# Fitting an antibody to a bacterial lipoprotein

How do you cover a surface that is greasy and charged at once? Our target, a lipoprotein from the Pseudomonas syringae group, presents strands and loops where aromatic and aliphatic side chains lie beside carboxylates. Burying the former is favorable, but burying the latter means replacing the water they lose.

The target sequence: MTTQSAPSLPVPFIKGASAKNEVPSNADITLVLPAFTGPTCTQVMLTLISEPEDFNRQINQLVEIMQDKDTVVTVSNLKDGKKIFESSHKAKISGSVDAGNGQWIETPESVTYTFID

The starting antibody Fv: VH: EVQLQQSGAELVRPGASVKLSCTASGFTFTDYIMHWVKQRPEQGLEWIGRINPKYGITRYAPKFQDKATITADTSSNTAYLQLSSLTSEDTAVYYCTRSKRRQFGYLDYWGQGTTLTVSS VL: DIQMTQTTSSLSASLGDRVTISCRASQDIKKFLNWYQQKPDGTVKLLIYYASSLYSGVPSRFSGSGSGTDYSLTISNLEQEDIATYFCQQSEDPPWTFGGGTKLEIK

Predicted complex (target, then binder):
């Protein structure tokens, strides 16, 4: 007897955000995909993008999944020496997980974060 | 089934303006970003810009910043491209296309194209 | 702006052949590279995204590869319906830009 279920994908988040979901604009940003159960996955594309969405204002990071543990990556908030997200900018994080067959499965979106000085 | 139905061919004089339309069906219009792409044989494909129809927020390639105005009407699921001060350089086929709001930046469905001819 | 180059503008092959179309970026695009097919009637369809991911409903005879600045589209077992122009497009850094296209003819 075999039973199959789709993976239950967790919500990615920014580590170190305040209780009001505030993130310092002058520091590196730590992105987390929580540990989860299900079929083995290998990689996640973590995306932090402005709200409203703007491809000019985003961070994409491909990360190998730990799966039994949180998958953690720290990224710069700088592109060409300039902040990607400035004070008062809003963003959400989401992920696309490689299911191992060339298809990517999306995570739920995070809460909205606000960048502060 | 996802469809992007574009308005018909246009023949216009230099100096005029034109407004092209792209009507979406088969998906939730406000979940996607709508893009416009220009095609000329010698210039290939050029990305003009995009609109997030949920918020009405636009971005343009620098070359088109003063040429193009992109709008959307969520009640009719229609995106528009207005081109101003037309010249012979604007003679092209114009495509509308969509992307998801995040990640890979691929354009998964395209309209049939609208031919614009600018002729004195 | 990131320039995308397809050095082969046109290409002839026979039914059943395997062909490879190349695309080069002016800088590292981190696999944010998509491939499109434009039929002679003007119809455009997405084939491959993120360098090697096959879009839903696209025949498995299409495949993509590459990293950094160098990418390719491979079409195996060519069929008559594969008569088209093939474009690459980068989505790493706006404005998004396209290659000049490679026209495939079948003899």
């Amino acid at each position: 007897m075999t039973t199959q279920s789709a993976p239950s994908l967790p919500v990615p988040f920014i580590k170190g955000a305040s209780a009001k979901n505030e993130v310092p604009s002058n520091a590196d940003i730590t992105l987390v995909l929580p540990a989860f159960t299900g079929p083995t996955c290998t990689q996640v594309m973590l995306t932090l993008i402005s709200e409203p969405e703007d491809f000019n204002r985003q961070i994409n990071q491909l990360v190998e999944i730990m799966q039994d543990k949180d998958t953690v990556v720290t990224v710069s908030n700088l592109k060409d020496g300039k902040k990607i997200f400035e004070s008062s900018h809003k963003a959400k994080i989401s992920g696309s997980v490689d299911a191992g067959n060339g298809q990517w499965i999306e995570t739920p979106e995070s809460v909205t974060y606000t960048f502060i000085d | 089934e996802v469809q992007l139905q574009q308005s018909g061919a246009e023949l216009v004089r230099p100096g005029a303006s034109v407004k092209l339309s792209c009507t979406a069906s088969g998906f939730t219009f406000t979940d996607y970003i709508m893009h416009w792409v220009k095609q000329r044989p010698e210039q290939g494909l050029e990305w003009i810009g995009r609109i997030n129809p949920k918020y009405g927020i636009t971005r343009y390639a620098p070359k088109f910043q003063d040429k193009a105005t992109i709008t959307a009407d969520t009640s009719s699921n229609t995106a528009y491209l207005q081109l101003s001060s037309l010249t012979s350089e604007d003679t092209a086929v114009y495509y509308c296309t969509r992307s998801k709001r995040r990640q890979f930046g691929y354009l998964d469905y395209w309209g049939q194209g609208t031919t614009l001819t600018v002729s004195s | 702006d990131i320039q995308m180059t397809q050095t082969t503008s046109s290409l002839s092959a026979s039914l059943g052949d395997r062909v490879t179309i190349s695309c080069r970026a002016s800088q590292d695009i981190k696999k944010f590279l998509n491939w499109y097919q434009q039929k002679p009637d003007g119809t455009v369809k997405l084939l491959i995204y993120y360098a090697s991911s096959l879009y839903s409903g696209v025949p498995s005879r299409f495949s993509g590869s590459g990293s950094g600045t160098d990418y390719s589209l491979t079409i195996s077992n060519l069929e008559q319906e594969d008569i088209a122009t093939y474009f690459c497009q980068q989505s790493e850094d706006p404005p998004w830009t396209f290659g000049g296209g490679t026209k495939l003819e079948i003899k």

The structures are predictions, and every effect on binding is a model's judgment of the interface rather than a measurement. Numbering is sequential along each chain. Antibody residues carry VH or VL, and all others are the target's. Each round starts from the parent sequence, the best design so far.

## 1. VH Tyr55Asp and VH Arg102Gly

With VH Tyr55Asp and VH Arg102Gly, the modelled interaction gets much weaker. Aspartate still touches Pro52, but glycine gives up the CDR-H3 arginine's hydrogen bond to Ser94 and salt bridge to Glu109. Both mutations make the binder more negative beside acidic loops, a plausible cause. We keep the starting sequence.

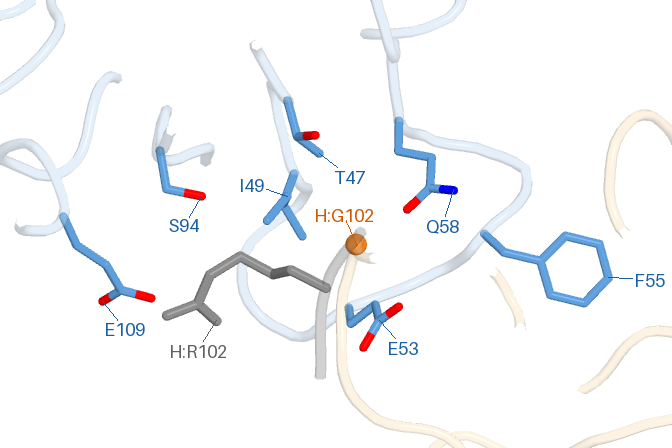
VH Arg102Gly, with the old side chain gray, the new orange and target residues, including Ser94 and Glu109, blue. These views use one predicted model apiece and draw its polar contacts as dashes; the text counts only contacts that most of the models share.

## 2. VH Arg59Gln and VH Phe104Arg

Pairing VH Arg59Gln with VH Phe104Arg makes binding more likely, by the model. In CDR-H2, glutamine trades a salt bridge to Asp54 for contact with Phe55 and a hydrogen bond to Asn56. The new arginine forms no lasting contact where phenylalanine lay against Ser96 and Trp104. However, the antibody repositions, bringing VH Ile33 and VH Ile57 onto Phe55, which may explain the gain. This becomes the parent sequence.

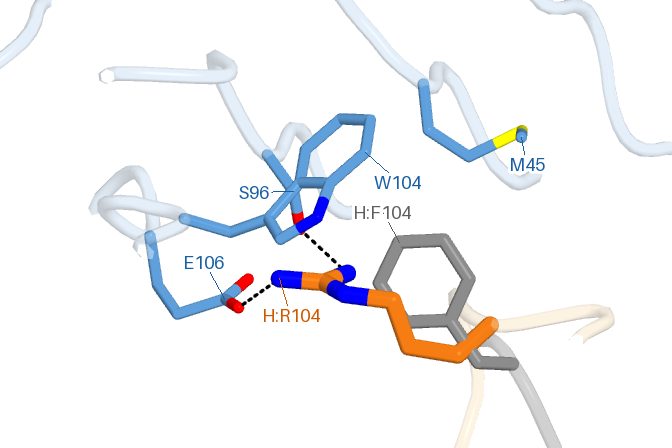
VH Phe104Arg near Met45, Ser96, Trp104 and Glu106.

## 3. VL Tyr49His

VL Tyr49His weakens the modelled interaction. This framework tyrosine hydrogen-bonds to Asp98 and the Gly102 backbone while resting against Trp104. Histidine keeps only the Trp104 contact, probably because it is too short to reach the polar partners. Tyrosine stays.

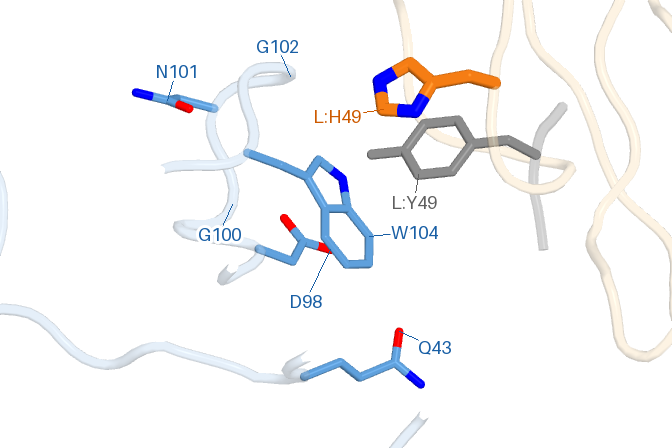
VL Tyr49His near Asp98, Gly102 and Trp104.

## 4. VL Ser56Asn

VL Ser56Asn leaves predicted binding about the same. Both residues touch Asn101 from CDR-L2 and make a backbone-to-backbone hydrogen bond with it, which needs no particular side chain. The parent sequence keeps serine.

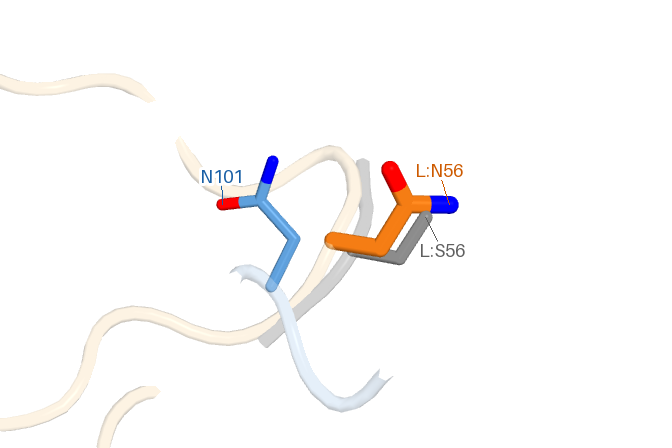
VL Ser56Asn beside Asn101.

## 5. VL Tyr50Phe and VL Asp93Ala

The design with VL Tyr50Phe and VL Asp93Ala is less likely to bind, by the model. Phenylalanine preserves the packing against Met45, Leu62 and Trp104, whereas alanine removes CDR-L3's salt bridge to Lys79. That bridge is the obvious suspect, although VL Tyr49 also loses Asp98. Neither mutation is kept.

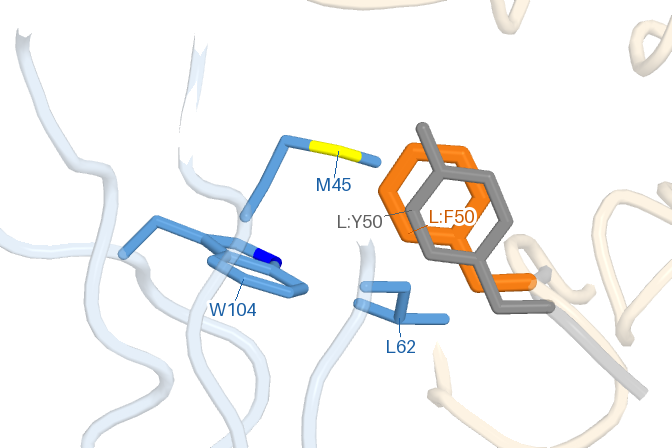
VL Tyr50Phe with Met45, Leu62 and Trp104.

## 6. VH Ile33Phe and VH Arg104Phe

Next come VH Ile33Phe and VH Arg104Phe, and the modelled interaction gets far weaker. VH Phe104 regains Ser96 and Trp104, but the antibody shifts again. In CDR-H1, VH Phe33 meets Glu53 instead of Phe55, and VH Ile57 leaves Phe55 too. This looks like a partial reversal of round 2, and we discard it.

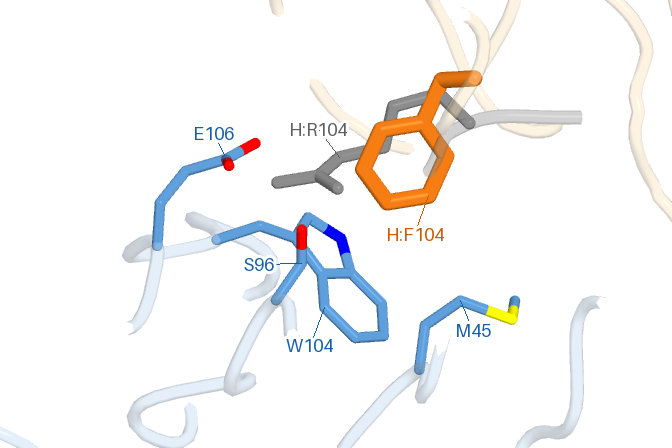
VH Arg104Phe near Ser96 and Trp104.

## 7. VH Arg102Tyr and VL Tyr49Phe

VH Arg102Tyr together with VL Tyr49Phe lowers predicted binding. VH Tyr102 contacts Thr47, Ile49 and Glu109 but cannot replace arginine's salt bridge to Glu53. VL Phe49, lacking a hydroxyl, loses the hydrogen bonds to Asp98 and Gly102, as histidine did. Either loss could matter, and the parent sequence stands.

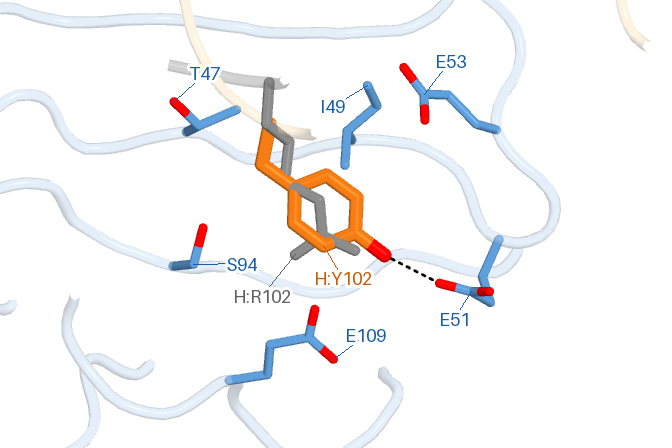
VH Arg102Tyr among Thr47, Ile49, Glu53 and Glu109.

## 8. VL Tyr50Met and VL Ser56Leu

With VL Tyr50Met and VL Ser56Leu, the model finds binding less likely. Methionine reaches Met45 and Leu62 but misses Trp104, which both aromatic rings reached. Leucine only grazes Asn101 and loses the backbone hydrogen bond, so the side chain may matter here after all. We keep neither.

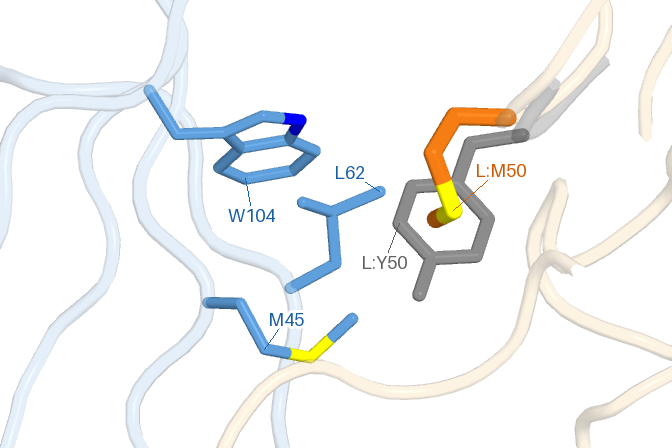
VL Tyr50Met with Met45, Leu62 and Trp104.

## 9. VH Arg50Ser and VH Tyr55Lys

The modelled interaction weakens under VH Arg50Ser and VH Tyr55Lys. In CDR-H2, the arginine lay against Phe55 and the tyrosine against Pro52 and Glu53. Neither replacement holds a contact, even though lysine could complement the acidic loop. Lost packing is the likely cost, and both are dropped.

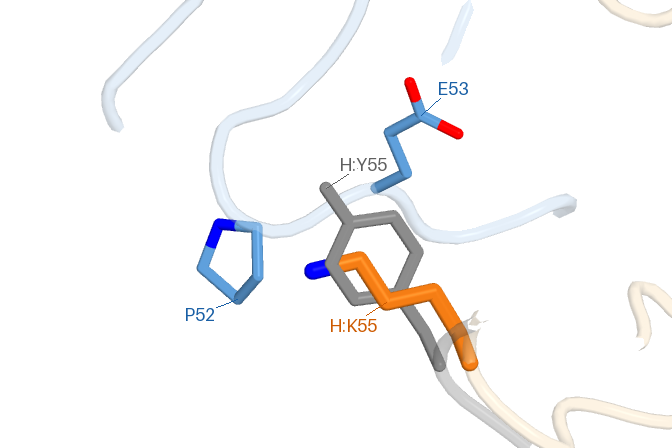
VH Tyr55Lys near Pro52 and Glu53.

## 10. VH Lys100Arg

VH Lys100Arg strengthens the modelled interaction. In the parent sequence, this CDR-H3 lysine has no stable partner. Arginine forms a salt bridge with Glu106 and lies against Trp104, while VH Gln103 gives up its hydrogen bond to Glu106. The charge is unchanged, so the gain probably comes from the reach and flat shape of the guanidinium group. We carry it forward.

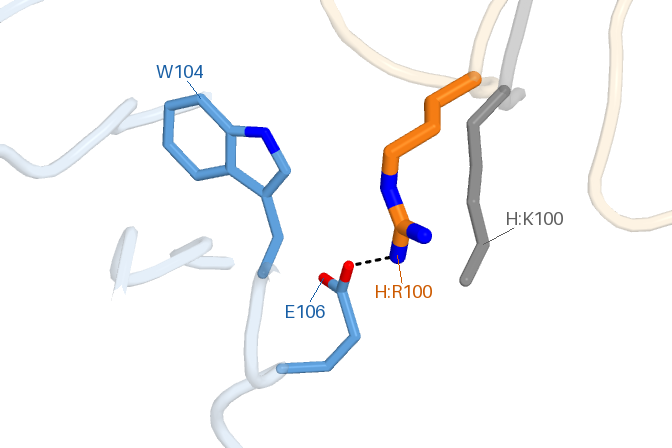
VH Lys100Arg with Trp104 and Glu106.

## 11. VH Asn52Lys and VL Phe32Ile

Predicted binding is essentially unchanged by VH Asn52Lys and VL Phe32Ile. Lysine turns a hydrogen bond with Glu53 into a salt bridge and touches Phe55. Isoleucine, in CDR-L1, keeps Leu62 but loses Met45. The effects may cancel, or both may be small. The parent sequence stays.

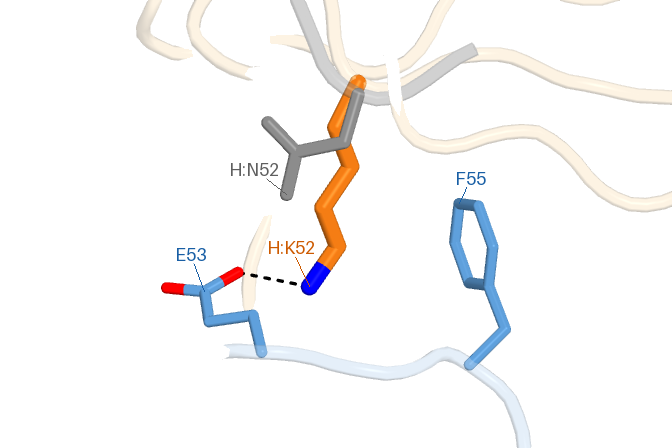
VH Asn52Lys with Glu53 and Phe55.

## 12. VH Ile57Val and VH Gln103Pro

Combining VH Ile57Val and VH Gln103Pro gives a weaker modelled interaction. Valine still touches Phe55, and proline keeps Met45 and Trp104 while adding Ser96, so the local contacts explain little. Proline may constrain CDR-H3 awkwardly, and elsewhere VL Phe32 loses Leu62 and VL Tyr49 its bond to Asp98. We set both aside.

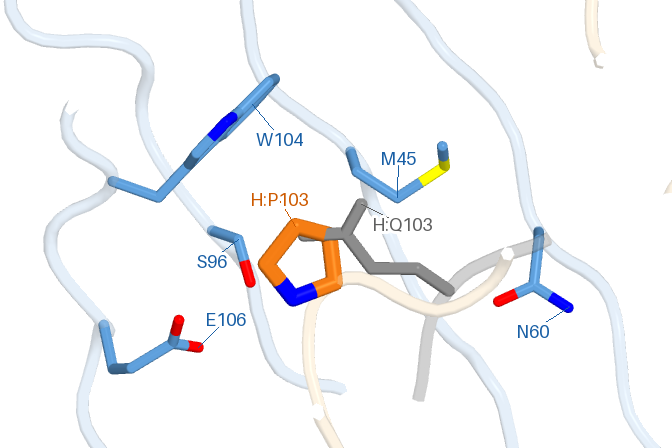
VH Gln103Pro near Met45, Ser96 and Trp104.

## 13. VH Ile51Tyr and VH Ile57Trp

VH Ile51Tyr and VH Ile57Trp make binding less likely, by the model. VH position 51 hardly reaches Phe55 with either side chain, while tryptophan keeps Phe55 and adds a hydrogen bond to the Glu53 backbone. These contacts do not account for the decline. Both isoleucines stay.

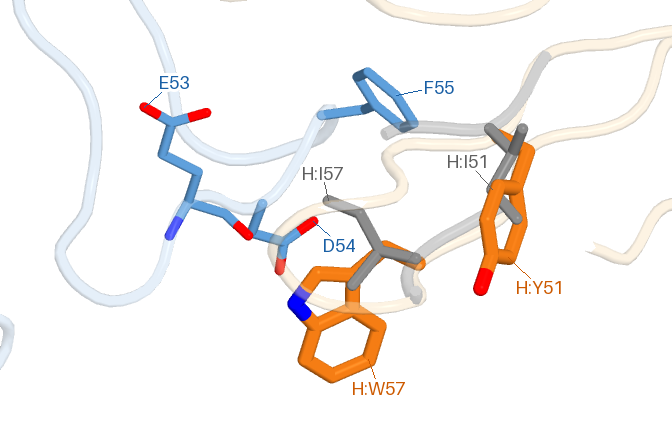
VH Ile57Trp and VH Ile51Tyr near Glu53, Asp54 and Phe55.

## 14. VH Arg101Asn and VH Arg102Tyr

Under VH Arg101Asn and VH Arg102Tyr, predicted binding falls sharply. Both arginines formed salt bridges with Glu53, and VH Arg102 also paired with Glu109. Now the antibody moves, with asparagine bonding to Gln58 and tyrosine touching Ser96. These neutral contacts appear to be poor substitutes, so the arginines remain.

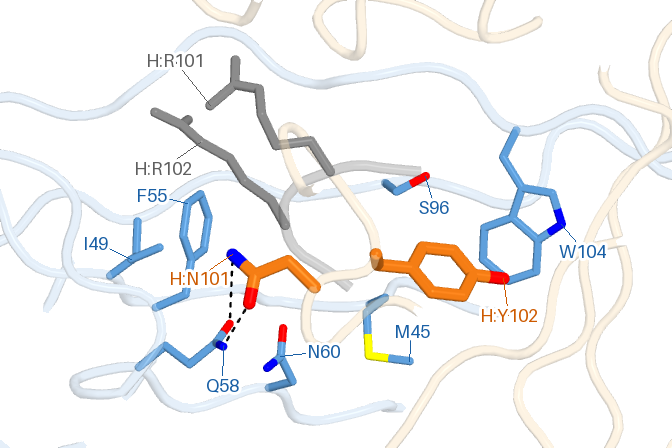
VH Arg102Tyr and VH Arg101Asn near Ile49, Gln58 and Ser96.

## 15. VH Gln59Arg and VL Ala51Ser

With VH Gln59Arg and VL Ala51Ser, the modelled interaction gets stronger. The restored arginine keeps glutamine's contacts with Phe55 and Asn56, without recovering Asp54. VL position 51 has no lasting contact before or after. The benefit may be indirect, since the VH Thr58 backbone now hydrogen-bonds to Asn56, and VH Arg104 bonds to Asn60. We cannot divide the credit, and both enter the parent sequence.

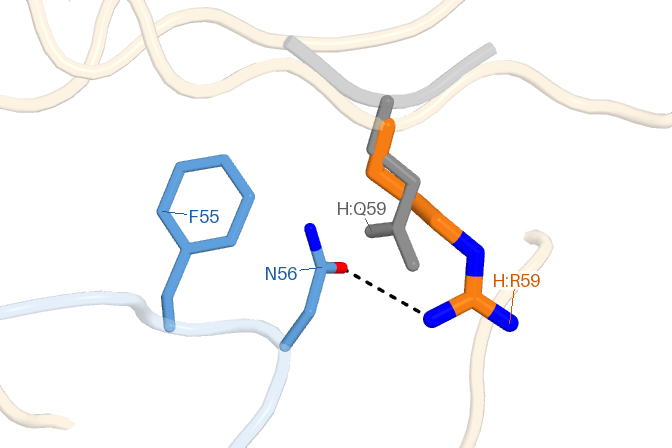
VH Gln59Arg with Phe55 and Asn56.

## 16. VH Gln103Asn and VH Tyr106Phe

The model rates binding less likely after VH Gln103Asn and VH Tyr106Phe. The shorter asparagine only skims Met45 and Trp104, and phenylalanine touches Trp104 without tyrosine's hydrogen bond. These small trims to CDR-H3 plausibly loosen the fit around the indole, and neither is kept.

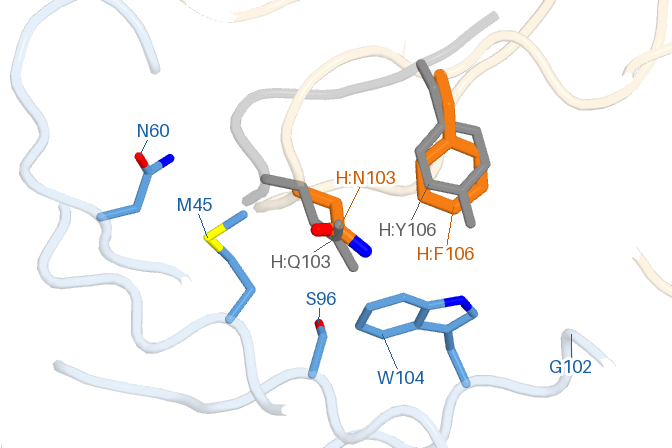
VH Gln103Asn and VH Tyr106Phe near Met45 and Trp104.

## 17. VH Arg101Lys and VL Asp93Glu

VH Arg101Lys with VL Asp93Glu makes binding far less likely, by the model. The original residues form salt bridges with Glu53 and Lys79, respectively. Although both mutations preserve charge, the model cannot place this antibody reliably, so there are no new contacts to interpret. Geometry may matter at either position. We keep the parent sequence.

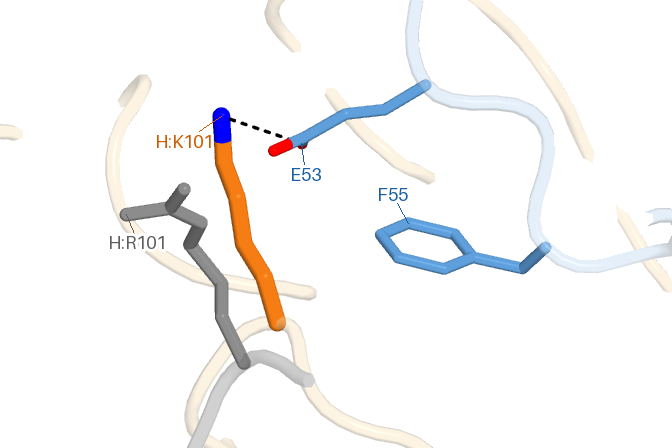
VH Arg101Lys near Glu53 and Phe55.

## What this target asks of a binder

The best design comes from round 15, with a confidently modelled interface and much stronger predicted binding than the start. It carries VH Lys100Arg, VH Phe104Arg and VL Ala51Ser, with VH position 59 back at arginine.

Its sequence: VH: EVQLQQSGAELVRPGASVKLSCTASGFTFTDYIMHWVKQRPEQGLEWIGRINPKYGITRYAPKFQDKATITADTSSNTAYLQLSSLTSEDTAVYYCTRSRRRQRGYLDYWGQGTTLTVSS VL: DIQMTQTTSSLSASLGDRVTISCRASQDIKKFLNWYQQKPDGTVKLLIYYSSSLYSGVPSRFSGSGSGTDYSLTISNLEQEDIATYFCQQSEDPPWTFGGGTKLEIK

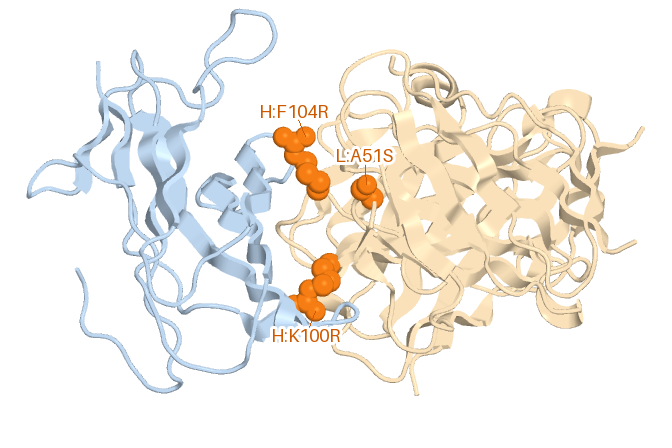
The whole final complex, with the target pale blue, the binder pale orange and side chains that differ from the start as orange spheres.

The predictions favor an arginine-rich CDR-H3, with VH Arg100 at Glu106 and Trp104, VH Arg101 at Glu53, and VH Arg102 at Glu53 and Glu109. VH Arg104 reaches Asn60, while VL Asp93 supplies the opposite charge for Lys79.

They also favor enclosing Phe55 with VH Ile33, VH Arg50, VH Ile57 and VH Arg59, and covering the patch of Met45, Leu62 and Trp104 with an aromatic VL position 50 and a full-length VH Gln103. Nearby, VL Tyr49 and VH Tyr106 offer hydroxyls for hydrogen bonds, and a small polar VL position 56 suits Asn101.

The predictions argue against neutralizing the CDR-H3 arginines, removing those hydroxyls, adding bulky rings around Phe55, or assuming that equal charge means equal fit. Because most mutations came in pairs, the clearest individual preferences are for arginine over lysine at VH position 100 and tyrosine over histidine at VL position 49.